Changing a nanobody against a DUF4488 domain-containing protein

The target is a DUF4488 domain-containing protein from Aequorivita, possibly just one domain of it: MKHVLVVLMLLPLFSFAQKIDQNYFIGKWVAEAKGEGKIEVGFITFTEDGFAFMELDGQILGGKEFITLKEEKASLTYEVNTDAEPIKIDFILTVLSTQEQRSLSCIAKPIDDNTMWFTVNSEEIEITDFTDKNSIVLIKV

The starting nanobody, numbered sequentially like the target: QVQLQESGGGLVQAGGSLRLSCAASGSIYGIIGMGWYRQAPGKQREFVAISLKDMEMDAGSVKGRFTISRDNAKNTVYLQMNSLEPEDTAVYYCNVLIGGQQYWGQGTQVTVSA

The two are predicted to dock like this:
């Protein structure tokens, strides 16, 4: 009766890889960059209702409605594909009057419950290993 | 091993235009963003604009007057500054985020006379 338990002990390893869903991303994440001079701090917020905010130097952009560089009303939404490896996160800017869209394709790899590798997806270079040379770390606040 | 070469600054009268450029070279794989900050005399460095590949952000103070653009093939970011005002007088710094590292240019002076 207890001779088939070895297979069940491997499930937690698979469950760790399969426990990441889009709820993992919900919240506010700080980006810290290192380099000459000062550490630059930015924030990305993922809301439960599917909107994103980006904050840089006290300027907050995004959400359900904001004014773009071209003085147009827009929304910033996000979509996460946790079935992709690495996990794909798309930020979609939609101009509300025309419904025209622009997107920023990103990839991520969770490190733990509050920390993930994050970078912009590149069509020219496929990233298979996240490092501090090709990506930034996001830390949940 | 990252070099940023800024150019395009100078003296201009109010209402005029300037175009800044910044070319990145060296160990530049994995550029996340390229952008501009500025520092006026006696003030802290402040964000101006950033290009995240296919998405742009700017500070509200320059909205409608400045346009950021990027040539990804040349790893070069541009700042087109129109309708310049004396309060735009500052040293403008290129900023490049590569992986977890920030890189700063040497700065280029922009002076807007009344």
């Amino acid at each position: 009766m207890k001779h088939v338990l070895v297979v069940l002990m491997l499930l937690p390893l698979f469950s760790f890889a399969q426990k990441i869903d889009q709820n993992y991303f919900i919240g506010k994440w700080v980006a810290e960059a290192k380099g000459e001079g000062k550490i630059e701090v930015g924030f990305i917020t993922f809301t439960e209702d599917g909107f994103a905010f980006m904050e840089l130097d006290g300027q907050i952009l995004g959400g359900k409605e904001f004014i773009t560089l071209k003085e147009e009303k827009a929304s910033l939404t996000y979509e996460v594909n946790t079935d992709a490896e690495p996990i794909k996160i798309d930020f979609i800017l939609t101009v509300l009057s025309t419904q025209e869209q622009r997107s920023l394709s990103c990839i991520a790899k969770p490190i733990d419950d509050n920390t993930m590798w994050f970078t912009v997806n590149s069509e020219e270079i496929e990233i298979t290993d996240f490092t501090d040379k090709n990506s930034i770390v996001l830390i949940k606040v | 091993q990252v070099q940023l070469q800024e150019s395009g600054g100078g003296l201009v009268q109010a209402g005029g235009s300037l175009r800044l450029s910044c070319a990145a070279s060296g160990s530049i794989y994995g550029i996340i963003g390229m952008g501009w900050y500025r520092q006026a005399p006696g003030k802290q460095r402040e964000f101006v604009a950033i290009s995240l590949k296919d998405m742009e952000m700017d500070a509200g103070s320059v909205k409608g007057r400045f346009t950021i653009s990027r040539d990804n093939a040349k790893n070069t970011v541009y700042l087109q500054m129109n309708s310049l005002e004396p309060e735009d007088t500052a040293v403008y710094y290129c900023n490049v985020l590569i992986g977890g590292q920030q890189y700063w240019g040497q700065g280029t002076q922009v002076t807007v006379s009344a």

All structures and binding outcomes here are computed predictions, not measurements.

Round 1. Met57→Ile changes a CDR2 residue that rests against the target's Met54 and Leu61. Swapped into the starting design, it is predicted to impair binding. Isoleucine keeps both partners, but the binder's Ile32 and Ile50 lose their packing, so branching close to the backbone may fit awkwardly here.

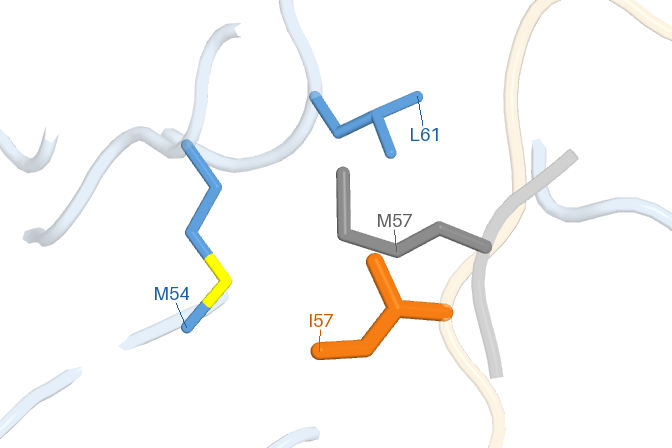
Met57→Ile beside target Met54 and Leu61, with the old side chain gray, the new one orange and target residues blue. Dashes in these pictures mark polar contacts in a single prediction; some don't hold up in repeat predictions, and the text doesn't count them.

Round 2. Leu52→Phe, also in CDR2, replaces a side chain lying on target Leu104. We'd expect this variant to bind more strongly, and it becomes the current lead. The ring keeps that contact and probably covers the hydrophobic surface more fully.

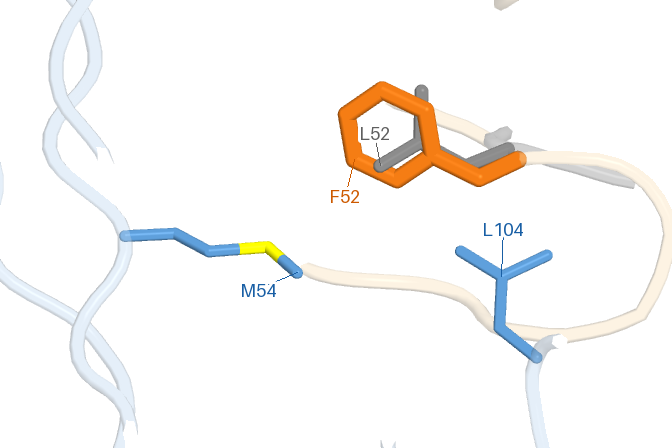
Leu52→Phe with target Met54 and Leu104.

Round 3. Gly99→Tyr alters a CDR3 residue that grazes the target from Asp132 to Ile136. If it were made, binding would probably be severely compromised. No reliable pose emerges; the loop may run too close to the target to accommodate a ring.

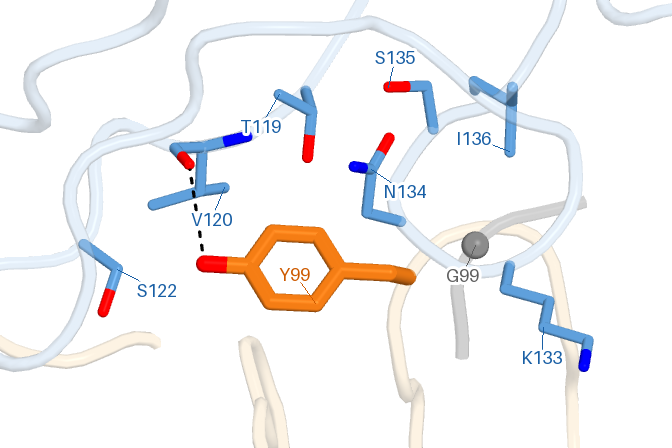
Gly99→Tyr near target Thr119, Val120 and Lys133 through Ile136.

Round 4. Lys53→Met removes a CDR2 hydrogen bond to the backbone of target Asn121. This one is probably far looser than the current lead. Methionine settles among target Ile44, Met54, Phe91, Leu104 and Phe118, while the binder's Ile32 leaves target Thr119 and Ser135. The new hydrophobic packing apparently cannot repay the lost polar anchor and the disturbance to CDR1.

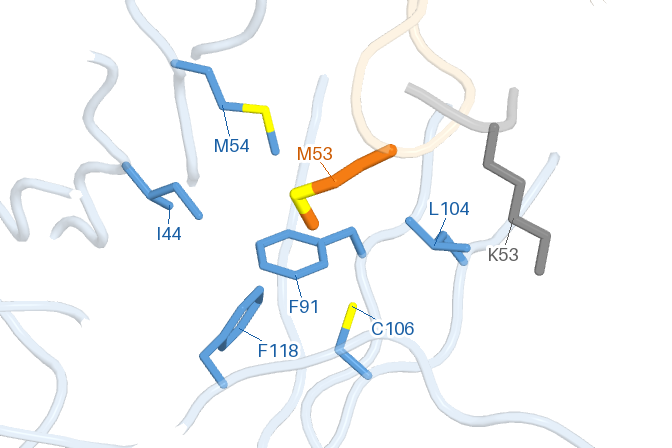
Lys53→Met among target Ile44, Met54, Phe91, Leu104 and Phe118, with the old binder laid onto the new pose.

Round 5. Glu56→Ile in CDR2 comes with Gln102→Ser in CDR3. The glutamate forms a salt bridge with target Arg102, and the glutamine leans on target Val41. The variant seems, in the model, to bind more strongly, and both changes join the current lead. Ile56 only brushes target Leu93, but Ser102 pairs backbone to backbone with target Lys34 and sits against Glu40. That glutamate also gains a salt bridge from the binder's Arg45 and a hydrogen bond from its Trp104. A smaller residue at 102 may let this edge close up, though neither change is tested alone.

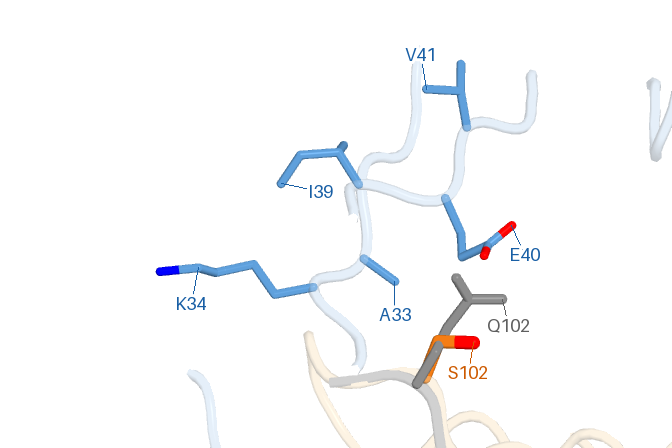
Gln102→Ser with target Ala33, Lys34, Ile39, Glu40 and Val41.

Round 6. Asp58→Tyr replaces a CDR2 residue that touches target Leu69 and hydrogen-bonds to its backbone. Carrying it, the binder is expected to attach far less firmly, with no dependable pose. A bulky ring probably cannot reproduce the short carboxylate's approach to the main chain.

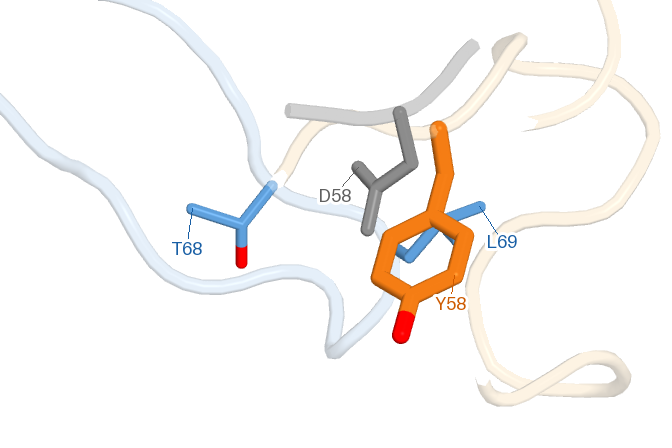
Asp58→Tyr near target Thr68 and Leu69, with the variant laid onto the earlier pose.

Round 7. Ile31→Leu in CDR1, Ile50→Tyr in CDR2 and Ser102→Asn come together. The isoleucines lightly touch target Val120 and Leu56, respectively, and the serine engages target Lys34 and Glu40. Swapped into the current lead, the set is predicted to impair binding greatly. Leu31 remains peripheral and Tyr50 packs on target Leu56, but Asn102 loses the backbone pairing, and the binder's Arg45, Phe47 and Phe52 also give up contacts. Extra bulk at 50 or 102 could be responsible.

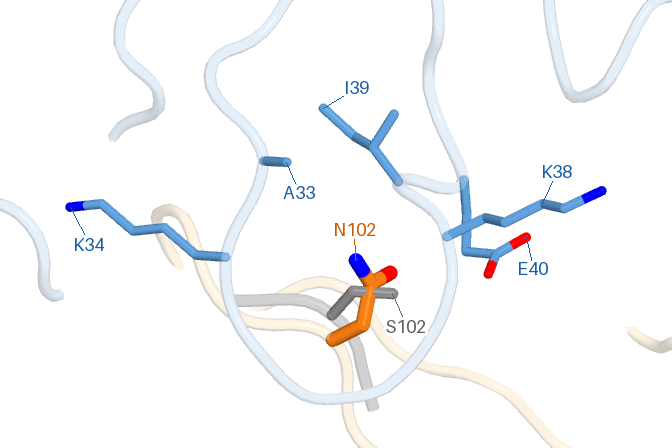
Ser102→Asn with target Ala33, Lys34, Lys38, Ile39 and Glu40.

Round 8. Asp54→Glu in CDR2 accompanies Ile98→Val in CDR3. The aspartate skims target Arg102, and the isoleucine skims target Asp132 and Lys133. For this variant, we'd expect weaker binding. Glu54 is still marginal and Val98 reaches only Lys133, differences too small to explain the result.

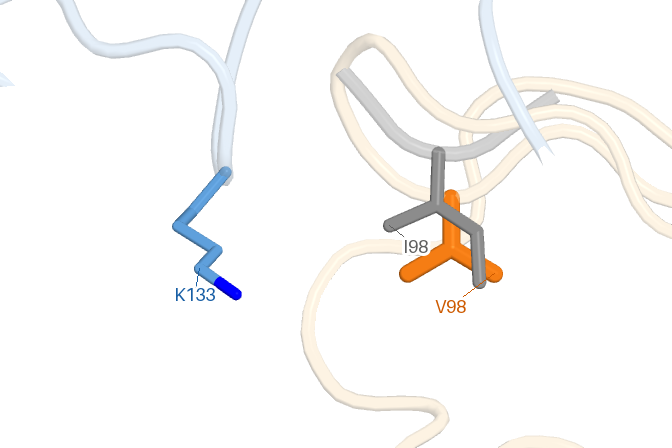
Ile98→Val beside target Lys133.

Round 9. Met57→Trp changes a side chain now nestled against target Leu61 and Phe66. If it were made, binding would probably suffer badly. The model finds no convincing pose, suggesting that this hydrophobic site cannot take a rigid indole.

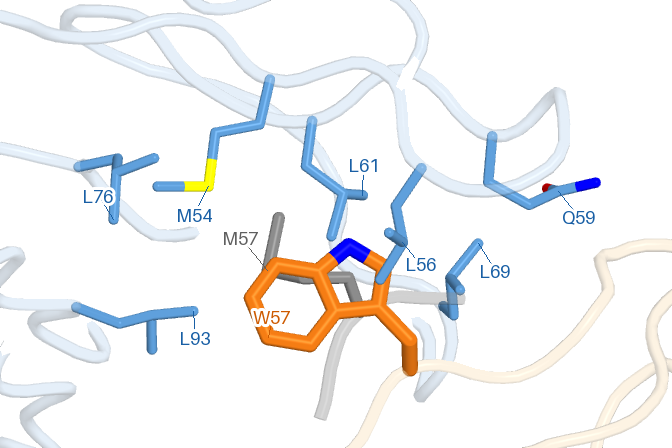
Met57→Trp amid target Met54, Leu56, Gln59, Leu61, Leu69, Leu76 and Leu93.

Round 10. Gly30→Ser and Gly33→Ser in CDR1 join Met57→Leu. Gly30 grazes target Lys133 and Asn134, Gly33 has no lasting contact, and Met57 lies on target Leu61 and Phe66. This combination is probably tighter than the current lead, and all three changes carry forward. Ser30 meets target Asn134, Ser33 stays clear, and Leu57 packs against target Met54, Phe66 and Leu93. The binder's Tyr29, Ile32 and Ile50 gain contacts, although its Arg45 loses the salt bridge to target Glu40. Leucine may fit where isoleucine and tryptophan struggle, or the serines may steady CDR1; the credit cannot be divided.

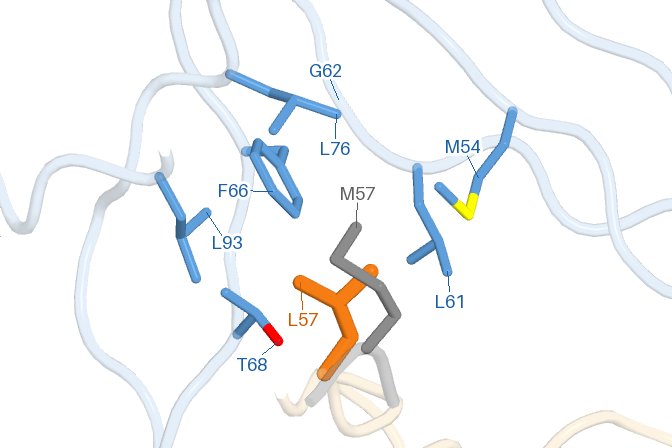
Met57→Leu among target Met54, Leu61, Phe66, Leu76 and Leu93.

Round 11. Asp54→Glu is combined with Leu57→Ala and, in CDR3, Gly100→Ala. Asp54 skims target Arg102, Leu57 holds target Met54, Phe66 and Leu93, and Gly100 makes backbone hydrogen bonds with target Lys34, Asp132 and Ser135. The modelled variant seems to bind less strongly than the current lead. Glu54 stays marginal, and Ala100 keeps the bonds while adding packing on target Asp132 and Ile136. Ala57 loses steady contact, making the vacated hydrophobic site the likeliest cost.

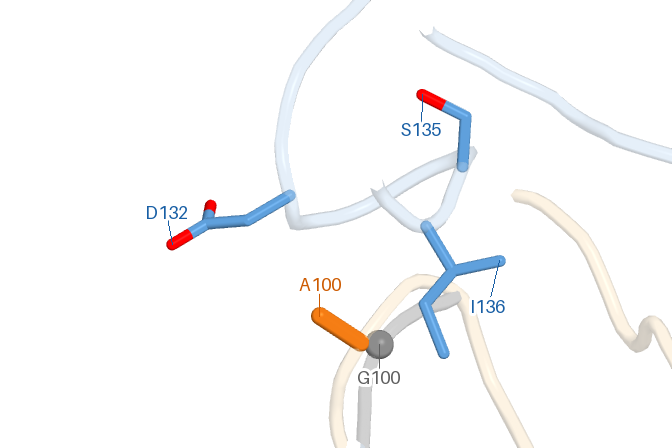
Gly100→Ala with target Asp132, Ser135 and Ile136.

Round 12. Tyr29→Ser removes a CDR1 ring that lies against target Lys133. Carrying it, the binder should attach with about equal firmness, by prediction, so the current lead stays. Serine hydrogen-bonds to that lysine's backbone, perhaps trading one modest contact for another.

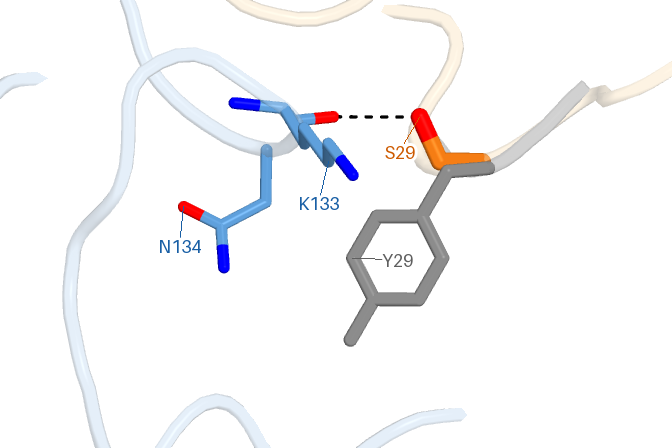
Tyr29→Ser beside target Lys133 and Asn134.

Round 13. Tyr29→Phe takes just the hydroxyl off the ring resting on target Lys133. Swapped into the current lead, it leaves predicted binding essentially unaltered, and tyrosine is retained. Phenylalanine packs on the same lysine. With serine also tolerated, neither the ring nor its hydroxyl looks essential.

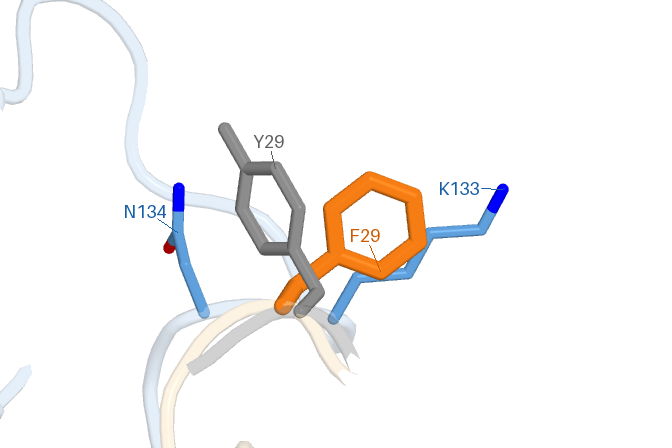
Tyr29→Phe beside target Lys133 and Asn134.

Round 14. Ile50→Met, Ile98→Leu and Gly100→Leu are made together. Ile50 rests on target Leu56, Ile98 brushes target Asp132 and Lys133, and Gly100 bonds through its backbone to target Lys34, Asp132 and Ser135. We'd expect much weaker binding, and no trustworthy pose appears. Leucine may be too large at 100, where alanine preserves the bonds, but the other changes could contribute.

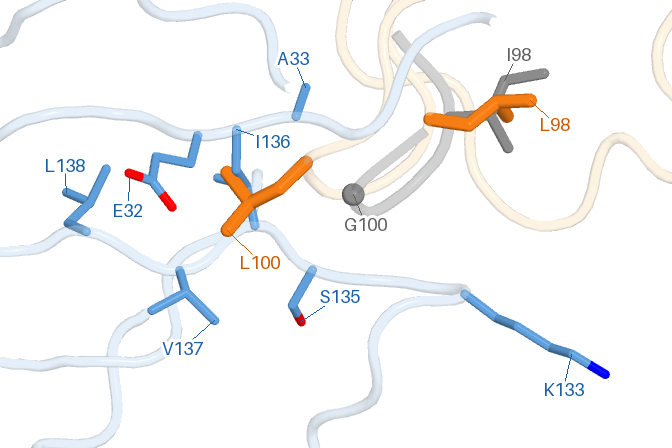
Gly100→Leu and Ile98→Leu near target Glu32, Ala33, Lys133 and Ser135 through Leu138, with the variant laid onto the earlier pose.

Round 15. Asp58→Tyr and Gly99→Tyr are now paired. Asp58 hydrogen-bonds to target Thr68 and the backbones of Leu69 and Lys70, while Gly99 grazes target Asp132 through Ile136. If both were made, binding would probably be badly compromised. The pose is unresolved, as with each change alone, consistent with crowding at both sites.

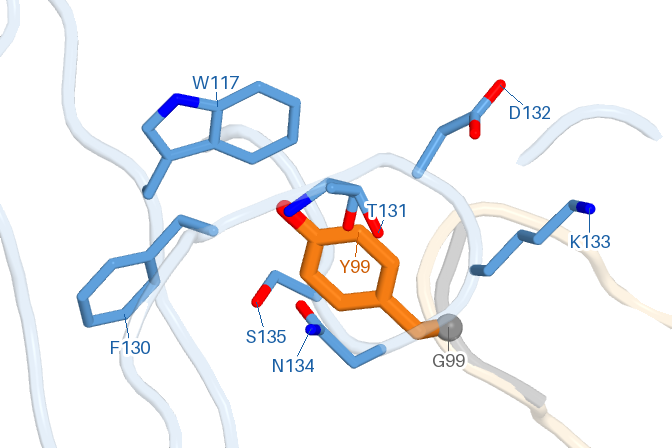
Gly99→Tyr near target Trp117 and Phe130 through Ser135, with the variant laid onto the earlier pose.

Round 16. Phe52→Tyr, Asp58→Ala and Gly100→His alter the packing on target Met54 and Leu104, the hydrogen bonds to target Thr68 through Lys70, and the backbone pairing with target Lys34, Asp132 and Ser135, respectively. This variant is probably far looser than the current lead. It docks differently, with Tyr52 on target Val137 and Ile139, His100 on target Trp117, and Ala58 without a steady partner. Disturbing several anchors at once likely costs the original binding mode.

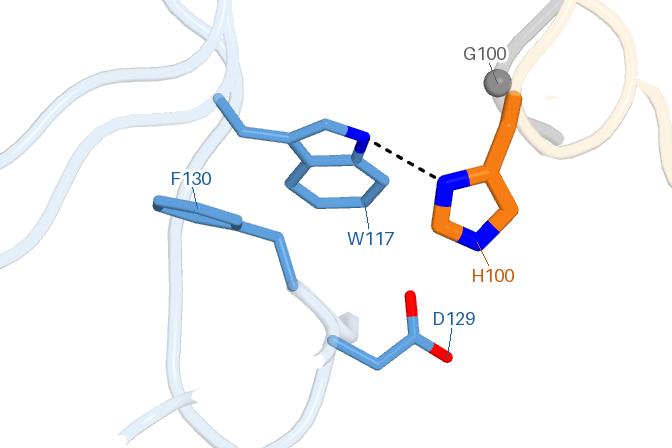
Gly100→His with target Trp117, Asp129 and Phe130, with the old binder laid onto the new pose.

The best design is the round 10 lead, carrying Gly30→Ser, Gly33→Ser, Leu52→Phe, Glu56→Ile, Met57→Leu and Gln102→Ser. It is predicted to bind far better than the start, with a confidently modelled interface: QVQLQESGGGLVQAGGSLRLSCAASGSIYSIISMGWYRQAPGKQREFVAISFKDMILDAGSVKGRFTISRDNAKNTVYLQMNSLEPEDTAVYYCNVLIGGQSYWGQGTQVTVSA

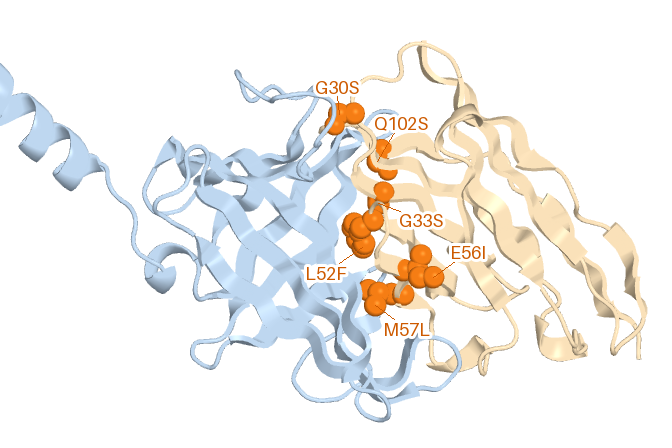
The final complex, with the target pale blue, the binder pale orange and side chains that differ from the start as orange spheres.

The predictions favor a binder whose CDR2 supplies well-fitted hydrophobic side chains. Phe52 covers target Met54 and Leu104, and a leucine-sized residue at 57 meets target Met54, Phe66 and Leu93. Met55, never varied, lies among target Leu76, Phe91, Leu93 and Leu104. Polar anchors flank this core, with Lys53 reaching the backbone of target Asn121 and Asp58 holding target Thr68 through Lys70.

In CDR3, the models prefer glycine at 99 and small residues at 100 and 102, whose backbones pair with target Lys34 and, for 100, also with Asp132 and Ser135. The framework adds Phe47 on target Leu56 and Leu61, Arg45 on target Asp57, and Trp104 on target Glu40. Binder position 29 is forgiving. The predictions argue against isoleucine or tryptophan at 57, methionine at 53, tyrosine at 58 or 99 and, less certainly, bulk at 100.